Substitutions in a minibinder against a Chitinophagaceae carrier domain

The binder covered a largely helical surface of a carrier domain-containing protein from Chitinophagaceae, where exposed hydrophobic side chains lie among polar and charged ones. It was a 92-residue helical minibinder that made contact chiefly through its N-terminal loop and first two helices. All structures and effects described here come from a prediction model, and real binding may differ.

Target: MEKTISYTEVIKGYILRCAGLMELDENTDIFESGIVNSLFIIQLMTFLERDFKIKITMEDLDISNFKSVKTIASFVTRKVSRVN

Starting binder: QNLFQIDFGEILQRFQEGVDKVDDKKISKIIKKLKQFEVLLKEAKKEVKDMKGDDEEIKEAYDAIEQFYDFISKIRKKLVKRRKKAKKKKKQ

A model of the two together, with the target as the first chain:
Amino acid sequence: MEKTISYTEVIKGYILRCAGLMELDENTDIFESGIVNSLFIIQLMTFLERDFKIKITMEDLDISNFKSVKTIASFVTRKVSRVN
Amino acid sequence: QNLFQIDFGEILQRFQEGVDKVDDKKISKIIKKLKQFEVLLKEAKKEVKDMKGDDEEIKEAYDAIEQFYDFISKIRKKLVKRRKKAKKKKKQ
Repeated sequence: MEKTISYTEVIKGYILRCAGLMELDENTDIFESGIVNSLFIIQLMTFLERDFKIKITMEDLDISNFKSVKTIASFVTRKVSRVN
Repeated sequence: QNLFQIDFGEILQRFQEGVDKVDDKKISKIIKKLKQFEVLLKEAKKEVKDMKGDDEEIKEAYDAIEQFYDFISKIRKKLVKRRKKAKKKKKQ
């Protein structure tokens, strides 16, 4: 069961656990909606580097990269593709 | 155990190693991103401070965020100085 889960599903699961939610639309802006706060964004960055083995740089510090499950998954996809 | 799962060591080292490599054309954009991130870090620090209790995990998270903020501020100031030097050179 593990390791066949997409980036989207892994990221969604993390956010659901942190926010205490059962469902979340991939396009929902998680910060503007109040689902998560500024502390979460910092925790998210650590999670993404560890779980996907990506390297976040100063150029990546654009809040739009972290606004929804879909945009976070796209960001991870771009970073993973560059490492390879 | 870090319940907040905040580990900025590798990120900060990467930023420090990259600061001198920032393209002159991108300096202003990077400075803007760092300023926005400083605001986010200040807000995160307030969130942790408002948590009840004096437990060690909360204090460790607060200190980690503060160190992160101070480090980002130093990098931003270094880039601001580099931008000023580049502008002076163009005027000559």

Each variant was compared with the template, the best design up to that point. All substitutions were in the binder.

The first variant was D7L, in the N-terminal loop, where D7 formed a salt bridge with target R50 and a backbone hydrogen bond to T46. Predicted binding was weaker. Leucine packed against T46, but both polar links disappeared and the binder shifted. The lost charge pair or the shift may have been responsible.

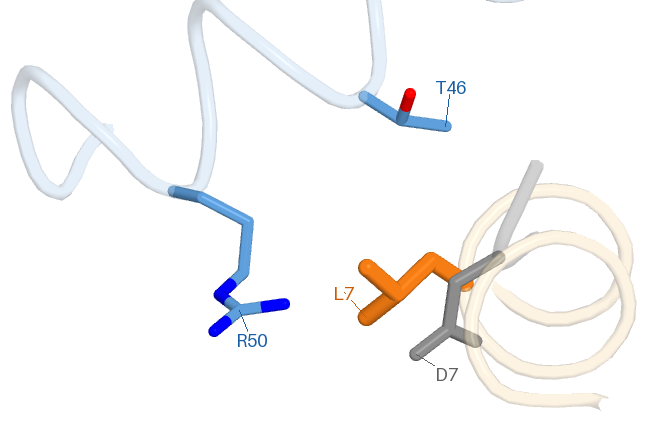
D7L beside target T46 and R50, with the old side chain in gray, the new one in orange and target residues in blue. In every panel, a dashed line is a polar contact in that particular model; the description keeps to bonds found in a majority of the models.

I6F enlarged a loop residue that rested on target I42 and Q43. Predicted binding hardly changed. The ring kept Q43 and traded I42 for L39, apparently an even exchange of hydrophobic partners.

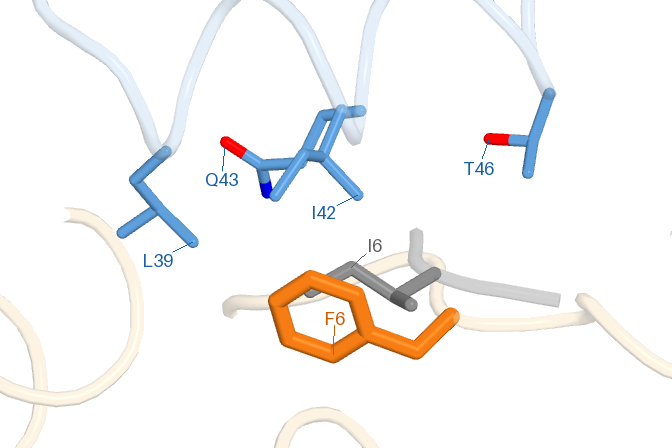
I6F with target L39, I42, Q43 and T46.

Next came E10K+I11Q+R14H+A44Q. In helix 1, E10 lay near the like-charged target E49, I11 touched M45 and E49, and R14 paired with E49, packed on K55 and hydrogen-bonded to the I56 backbone. In helix 2, A44 sat against target S38 and L39. Predicted binding was far weaker. Binder Q11 and H14 hydrogen-bonded to E49, and Q44 to S38, but the salt bridge and the I56 bond were gone and the pose moved. Removing the like-charge pairing evidently did not offset the other changes.

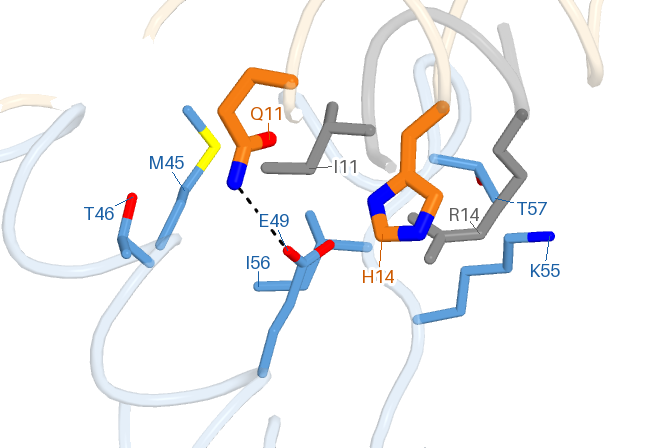
R14H and I11Q with target M45, E49, K55 and I56.

I11R placed a positive charge where isoleucine had met target M45 and E49. This weakened predicted binding. Arginine kept M45, hydrogen-bonded to T46 and formed a salt bridge with E49, while binder I30 lost contact with target M58. The local gains do not explain the result, and show that an added salt bridge need not help.

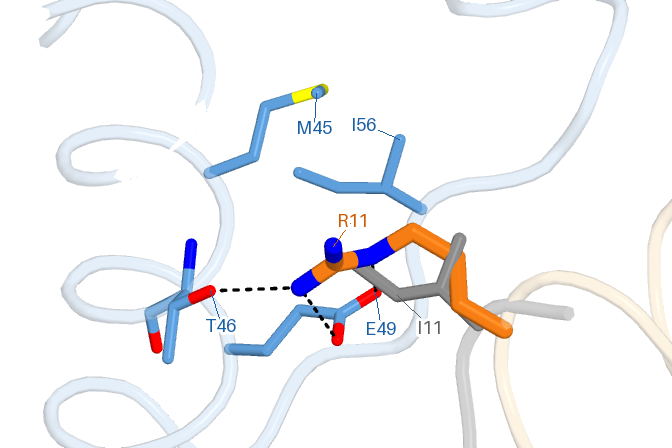
I11R among target M45, T46, E49 and I56.

R14K+F15M+E47F+V48S altered both contacting helices. Besides R14, it replaced F15, which lay on target T57, M58 and L61, and E47 and V48, which touched N37 and L39 respectively. Predicted binding fell sharply. No reliable binding arrangement emerged, so the loss could not be traced to any one substitution.

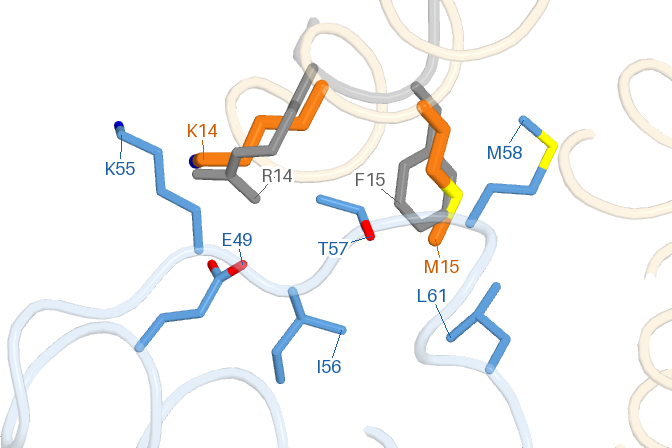
F15M and R14K with target E49, I56, M58 and L61.

F4H changed a loop residue that packed on target L39 and made a backbone hydrogen bond to Q43. Predicted binding stayed about level. Histidine only grazed target Y14 and Q43, suggesting that the phenylalanine contacts were dispensable.

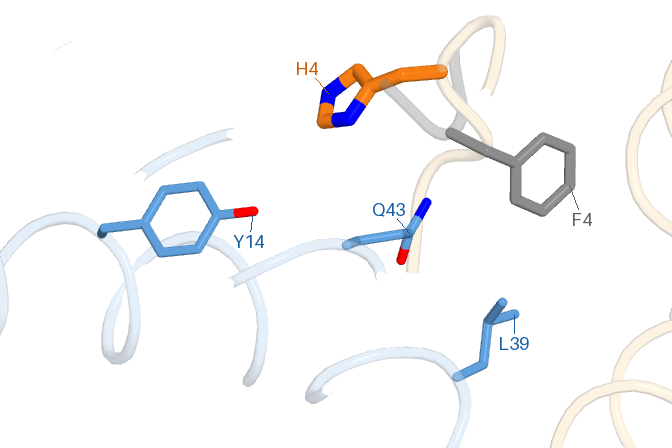
F4H near target Y14, L39 and Q43.

In R14W+I30V+E43S+V48L, R14 and V48 were replaced again, along with I30, which packed on target M58 and E59, and E43, which hydrogen-bonded to S38. The variant was predicted to bind much more weakly, and its placement was uncertain. Every variant lacking R14 had fared badly, which hints that its reach to both E49 and the I56 backbone mattered, although it was never changed alone.

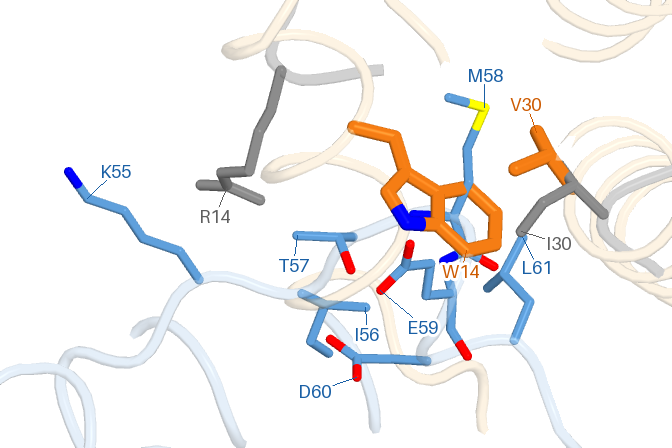
R14W and I30V, laid onto the template's pose, with target K55, I56, M58 and E59.

G18E added a side chain in helix 1, where glycine had made only glancing contact with target M58. Predicted binding was stronger, and this variant became the template. Glutamate packed on target T57 and hydrogen-bonded to the M58 backbone. It probably supplied a partner for an exposed backbone NH, and replacing glycine may also have steadied the helix.

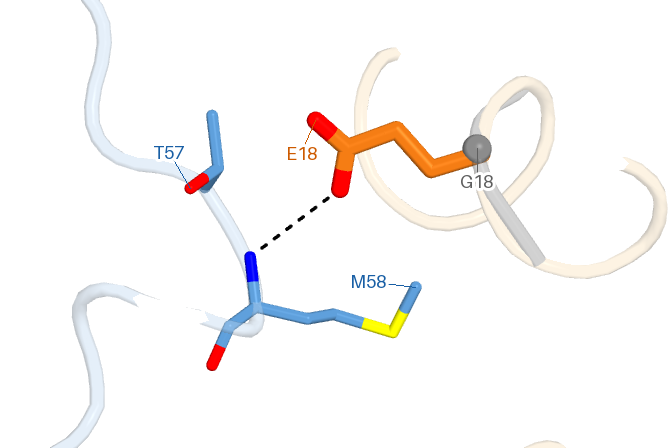
G18E beside target T57 and M58.

I11Y+F15S+I30A+E47N followed. In this template, I11 touched target E49, F15 and I30 flanked M58, and E47 hydrogen-bonded to N37 and the backbone of S38 and L39. Predicted binding was much weaker, with no dependable pose. Stripping hydrophobic cover from M58 and shortening the E47 side chain are both plausible causes.

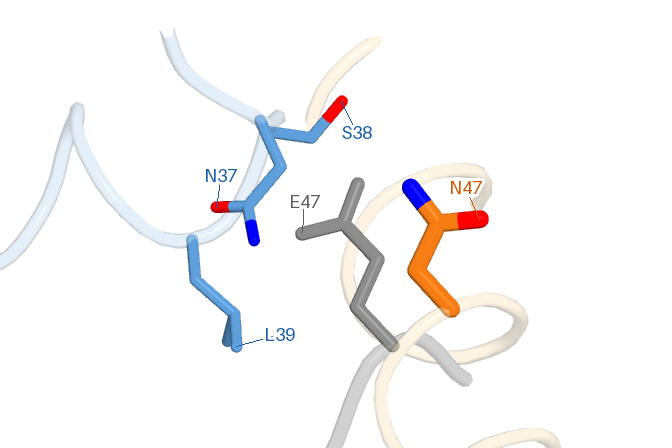
E47N with target N37, S38 and L39.

I30N put a polar amide in place of the helix 2 isoleucine lying on target M58 and E59. Predicted binding weakened. Asparagine scarcely reached either residue and nothing else changed, suggesting that the methionine is better served by a substantial nonpolar neighbor.

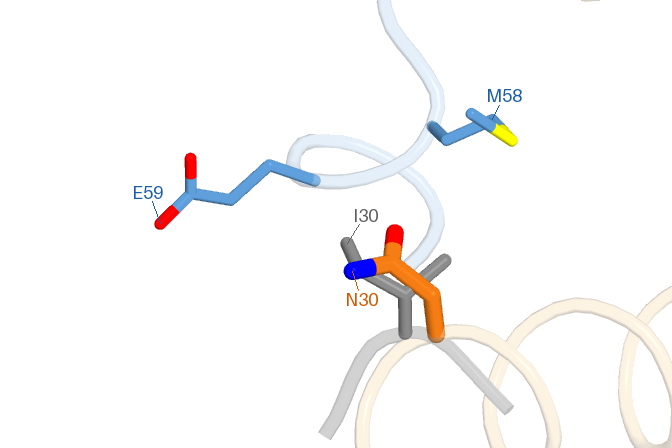
I30N beside target M58 and E59.

E18N+L34S+F37H+L40M changed E18, with its bond to the target M58 backbone, and the middle of helix 2. There L34 touched target M58, F37 lay on M45 and L61, and L40 met S38, I41 and I42. Predicted binding dropped steeply, and the model found no convincing complex. Making this hydrophobic face more polar probably contributed, though the effects cannot be separated.

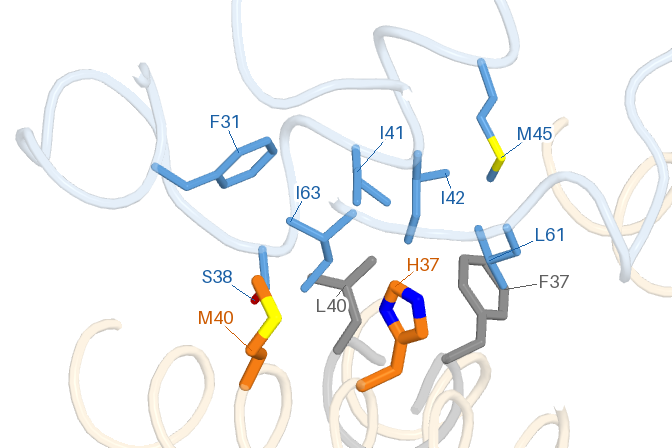
L40M and F37H with target I41, I42, M45 and L61.

S73R changed a helix 3 serine that had no lasting contact with the target. Predicted binding was essentially the same. Arginine found no partner either, which likely explains its lack of effect.

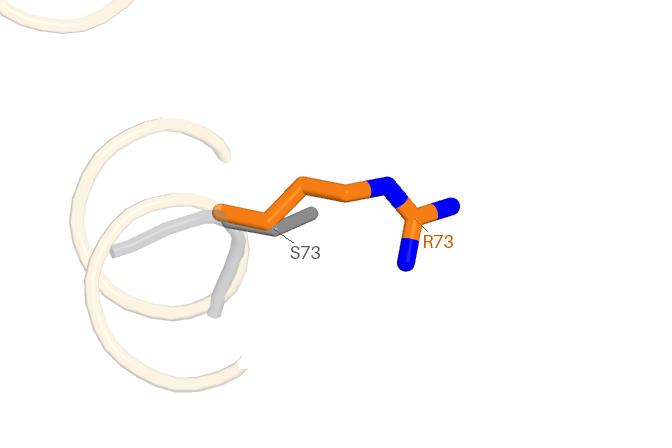
S73R, with no target residue close enough to be drawn.

The next variant was D7K+E18Q+E43D+I65Q. By now D7 only brushed target T46 and R50, while E18 held T57 and M58, E43 bonded to S38, and I65 in helix 3 grazed L39. The result was weaker predicted binding. Binder Q18 preserved the glutamate's contacts, K7 packed on T46, Q65 packed on L39, and D43 let go of S38. The pose shifted and I30 left M58, but no single cause stood out.

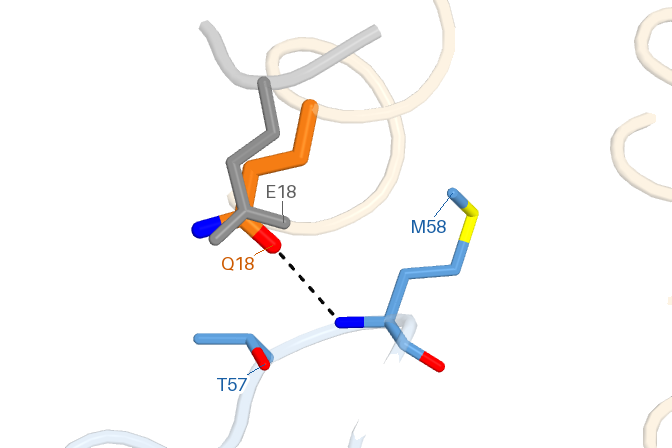
E18Q beside target T57 and M58.

E43D was then tried alone, shortening the side chain that bonded to target S38. Predicted binding held steady. Aspartate barely reached the serine, so this hydrogen bond seemed to matter little, and E43D alone could not account for the previous loss.

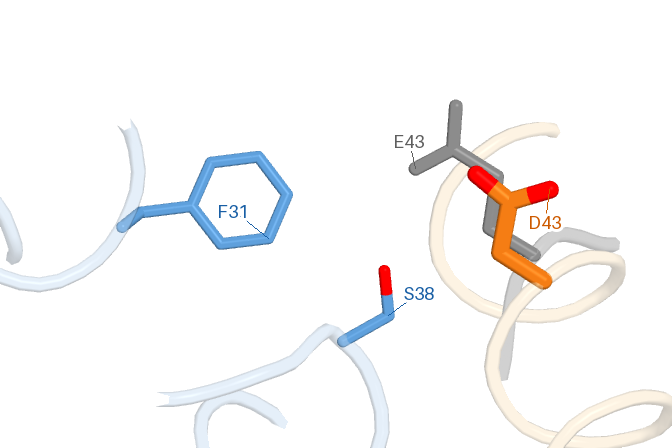
E43D near target F31 and S38.

I6L+F15L+E43N+I65L replaced I6 on target Q43, F15 on T57, M58 and L61, E43 at S38, and I65 near L39. Predicted binding strengthened, making this the new template. L6 kept Q43, L15 kept T57 and M58 but gave up L61, and N43 and L65 touched the target only lightly. Elsewhere, binder Q5 gained a backbone hydrogen bond to T46, F8 packed on T46, and K33 packed on D62. A slightly better overall fit may explain the gain, which cannot be credited to one substitution.

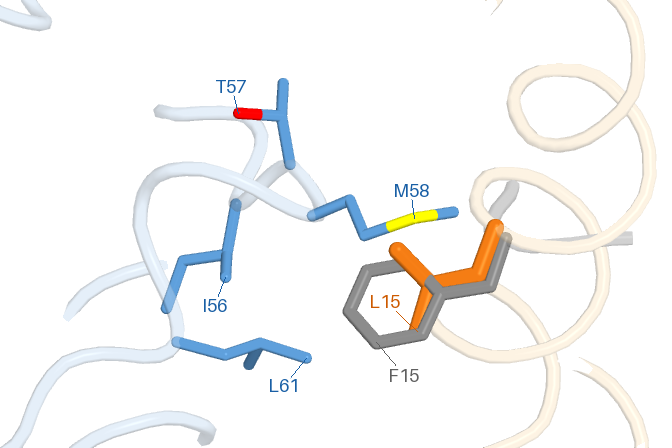
F15L with target I56, T57, M58 and L61.

I75T made a helix 3 residue touching target M58 smaller and more polar. There was little change in predicted binding. Threonine kept the contact, perhaps because it shares isoleucine's branched shape.

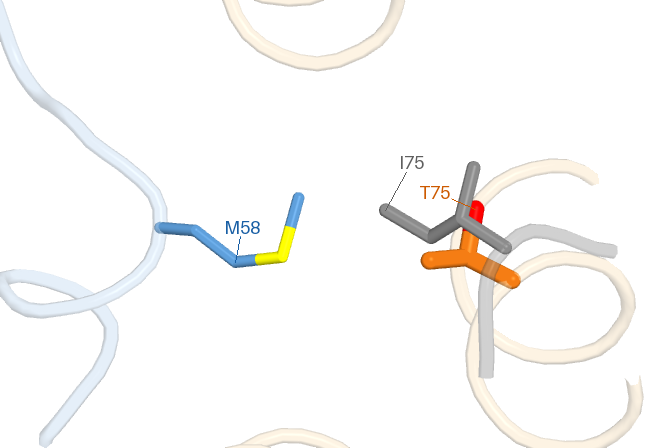
I75T beside target M58.

Y69F removed a hydroxyl from a helix 3 residue with no stable target contact. Predicted binding was about as before. Phenylalanine also stayed clear of the target, consistent with a position outside the interface.

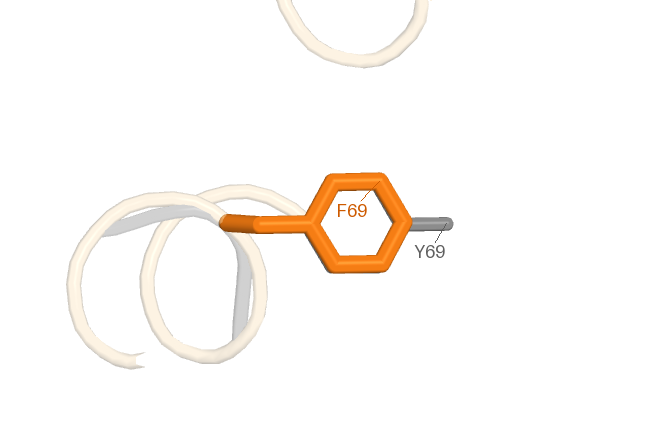
Y69F, with no target residue near enough to be drawn.

In F4Y+F8L+Q13A+K33I, the outgoing F4 touched target L39 and Q43, F8 lay on I42 and T46, and Q13 had no steady partner. K33 bonded to the target E59 backbone and paired with D62. Predicted binding remained comparable. Y4 disengaged, A13 made no contact, L8 kept I42, and I33 packed on E59, L61 and D62. This packing, with new contacts from binder L6 to L39 and I42, may have balanced the lost polar bonds.

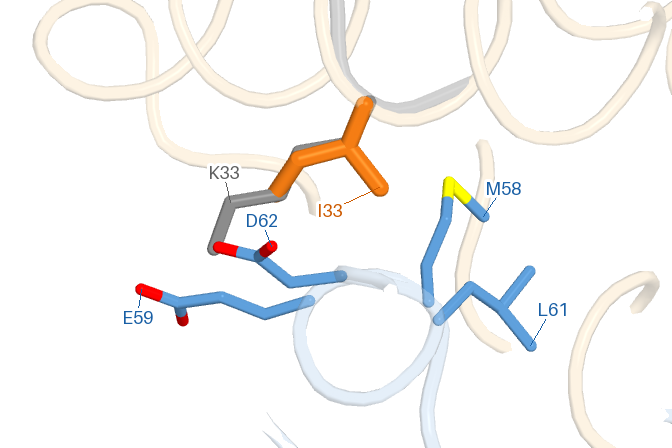
K33I with target M58, E59, L61 and D62.

F8L alone shrank the loop residue covering target I42 and T46. Again, predicted binding barely moved. Leucine lost T46, but binder L6 and F68 gained contact with I42 and L15 with L61, possibly compensating.

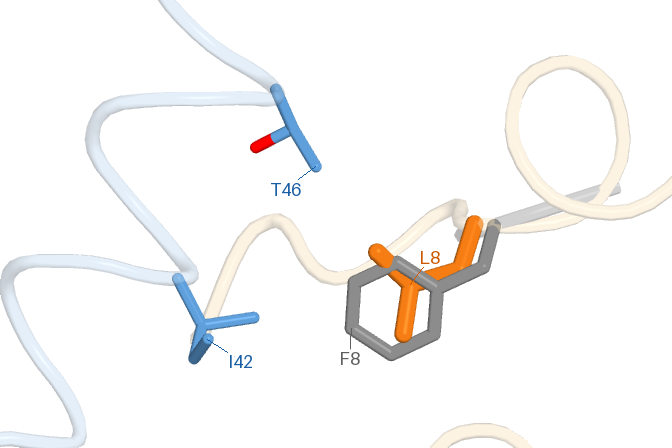
F8L beside target I42 and T46.

The best design overall carried G18E and I6L+F15L+E43N+I65L. Its predicted binding was far stronger than that of the starting binder, and its interface was modelled with confidence.

Final binder: QNLFQLDFGEILQRLQEEVDKVDDKKISKIIKKLKQFEVLLKNAKKEVKDMKGDDEEIKEAYDALEQFYDFISKIRKKLVKRRKKAKKKKKQ

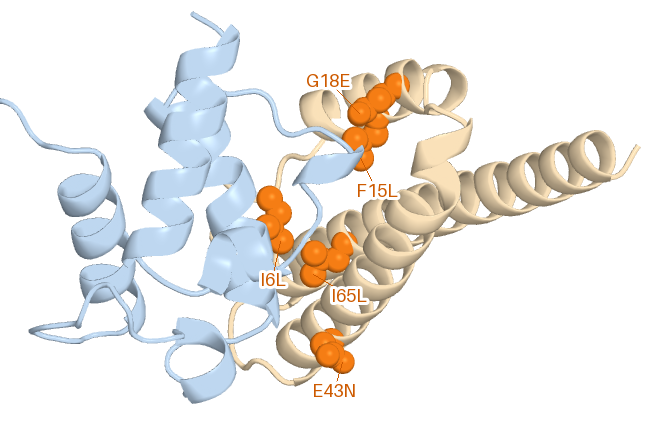
The final complex, with the target in pale blue, the binder in pale orange and the side chains that differ from the start as orange spheres.

The predictions favor nonpolar cover for target M58, supplied by binder L15, I30 and L34, together with a hydrogen-bond acceptor such as E18 for its backbone. They also favor keeping hydrophobic F37, L40, L41 and V48 against the patch formed by target L39, I41, I42, M45 and L61. At the margins, the best design retained R14 for target E49 and the I56 backbone, and E47 for N37 and the S38 and L39 backbone. The evidence for these anchors and the hydrophobic patch rests on modelled contacts and combined substitutions, whereas positions 18 and 30 were tested alone.

Binder positions 4, 6, 8, 43, 69, 73 and 75 tolerated the single changes tried. The predictions argue against asparagine at 30, arginine at 11 and, in the starting design, leucine at 7, and against replacing several of the main contact residues at once.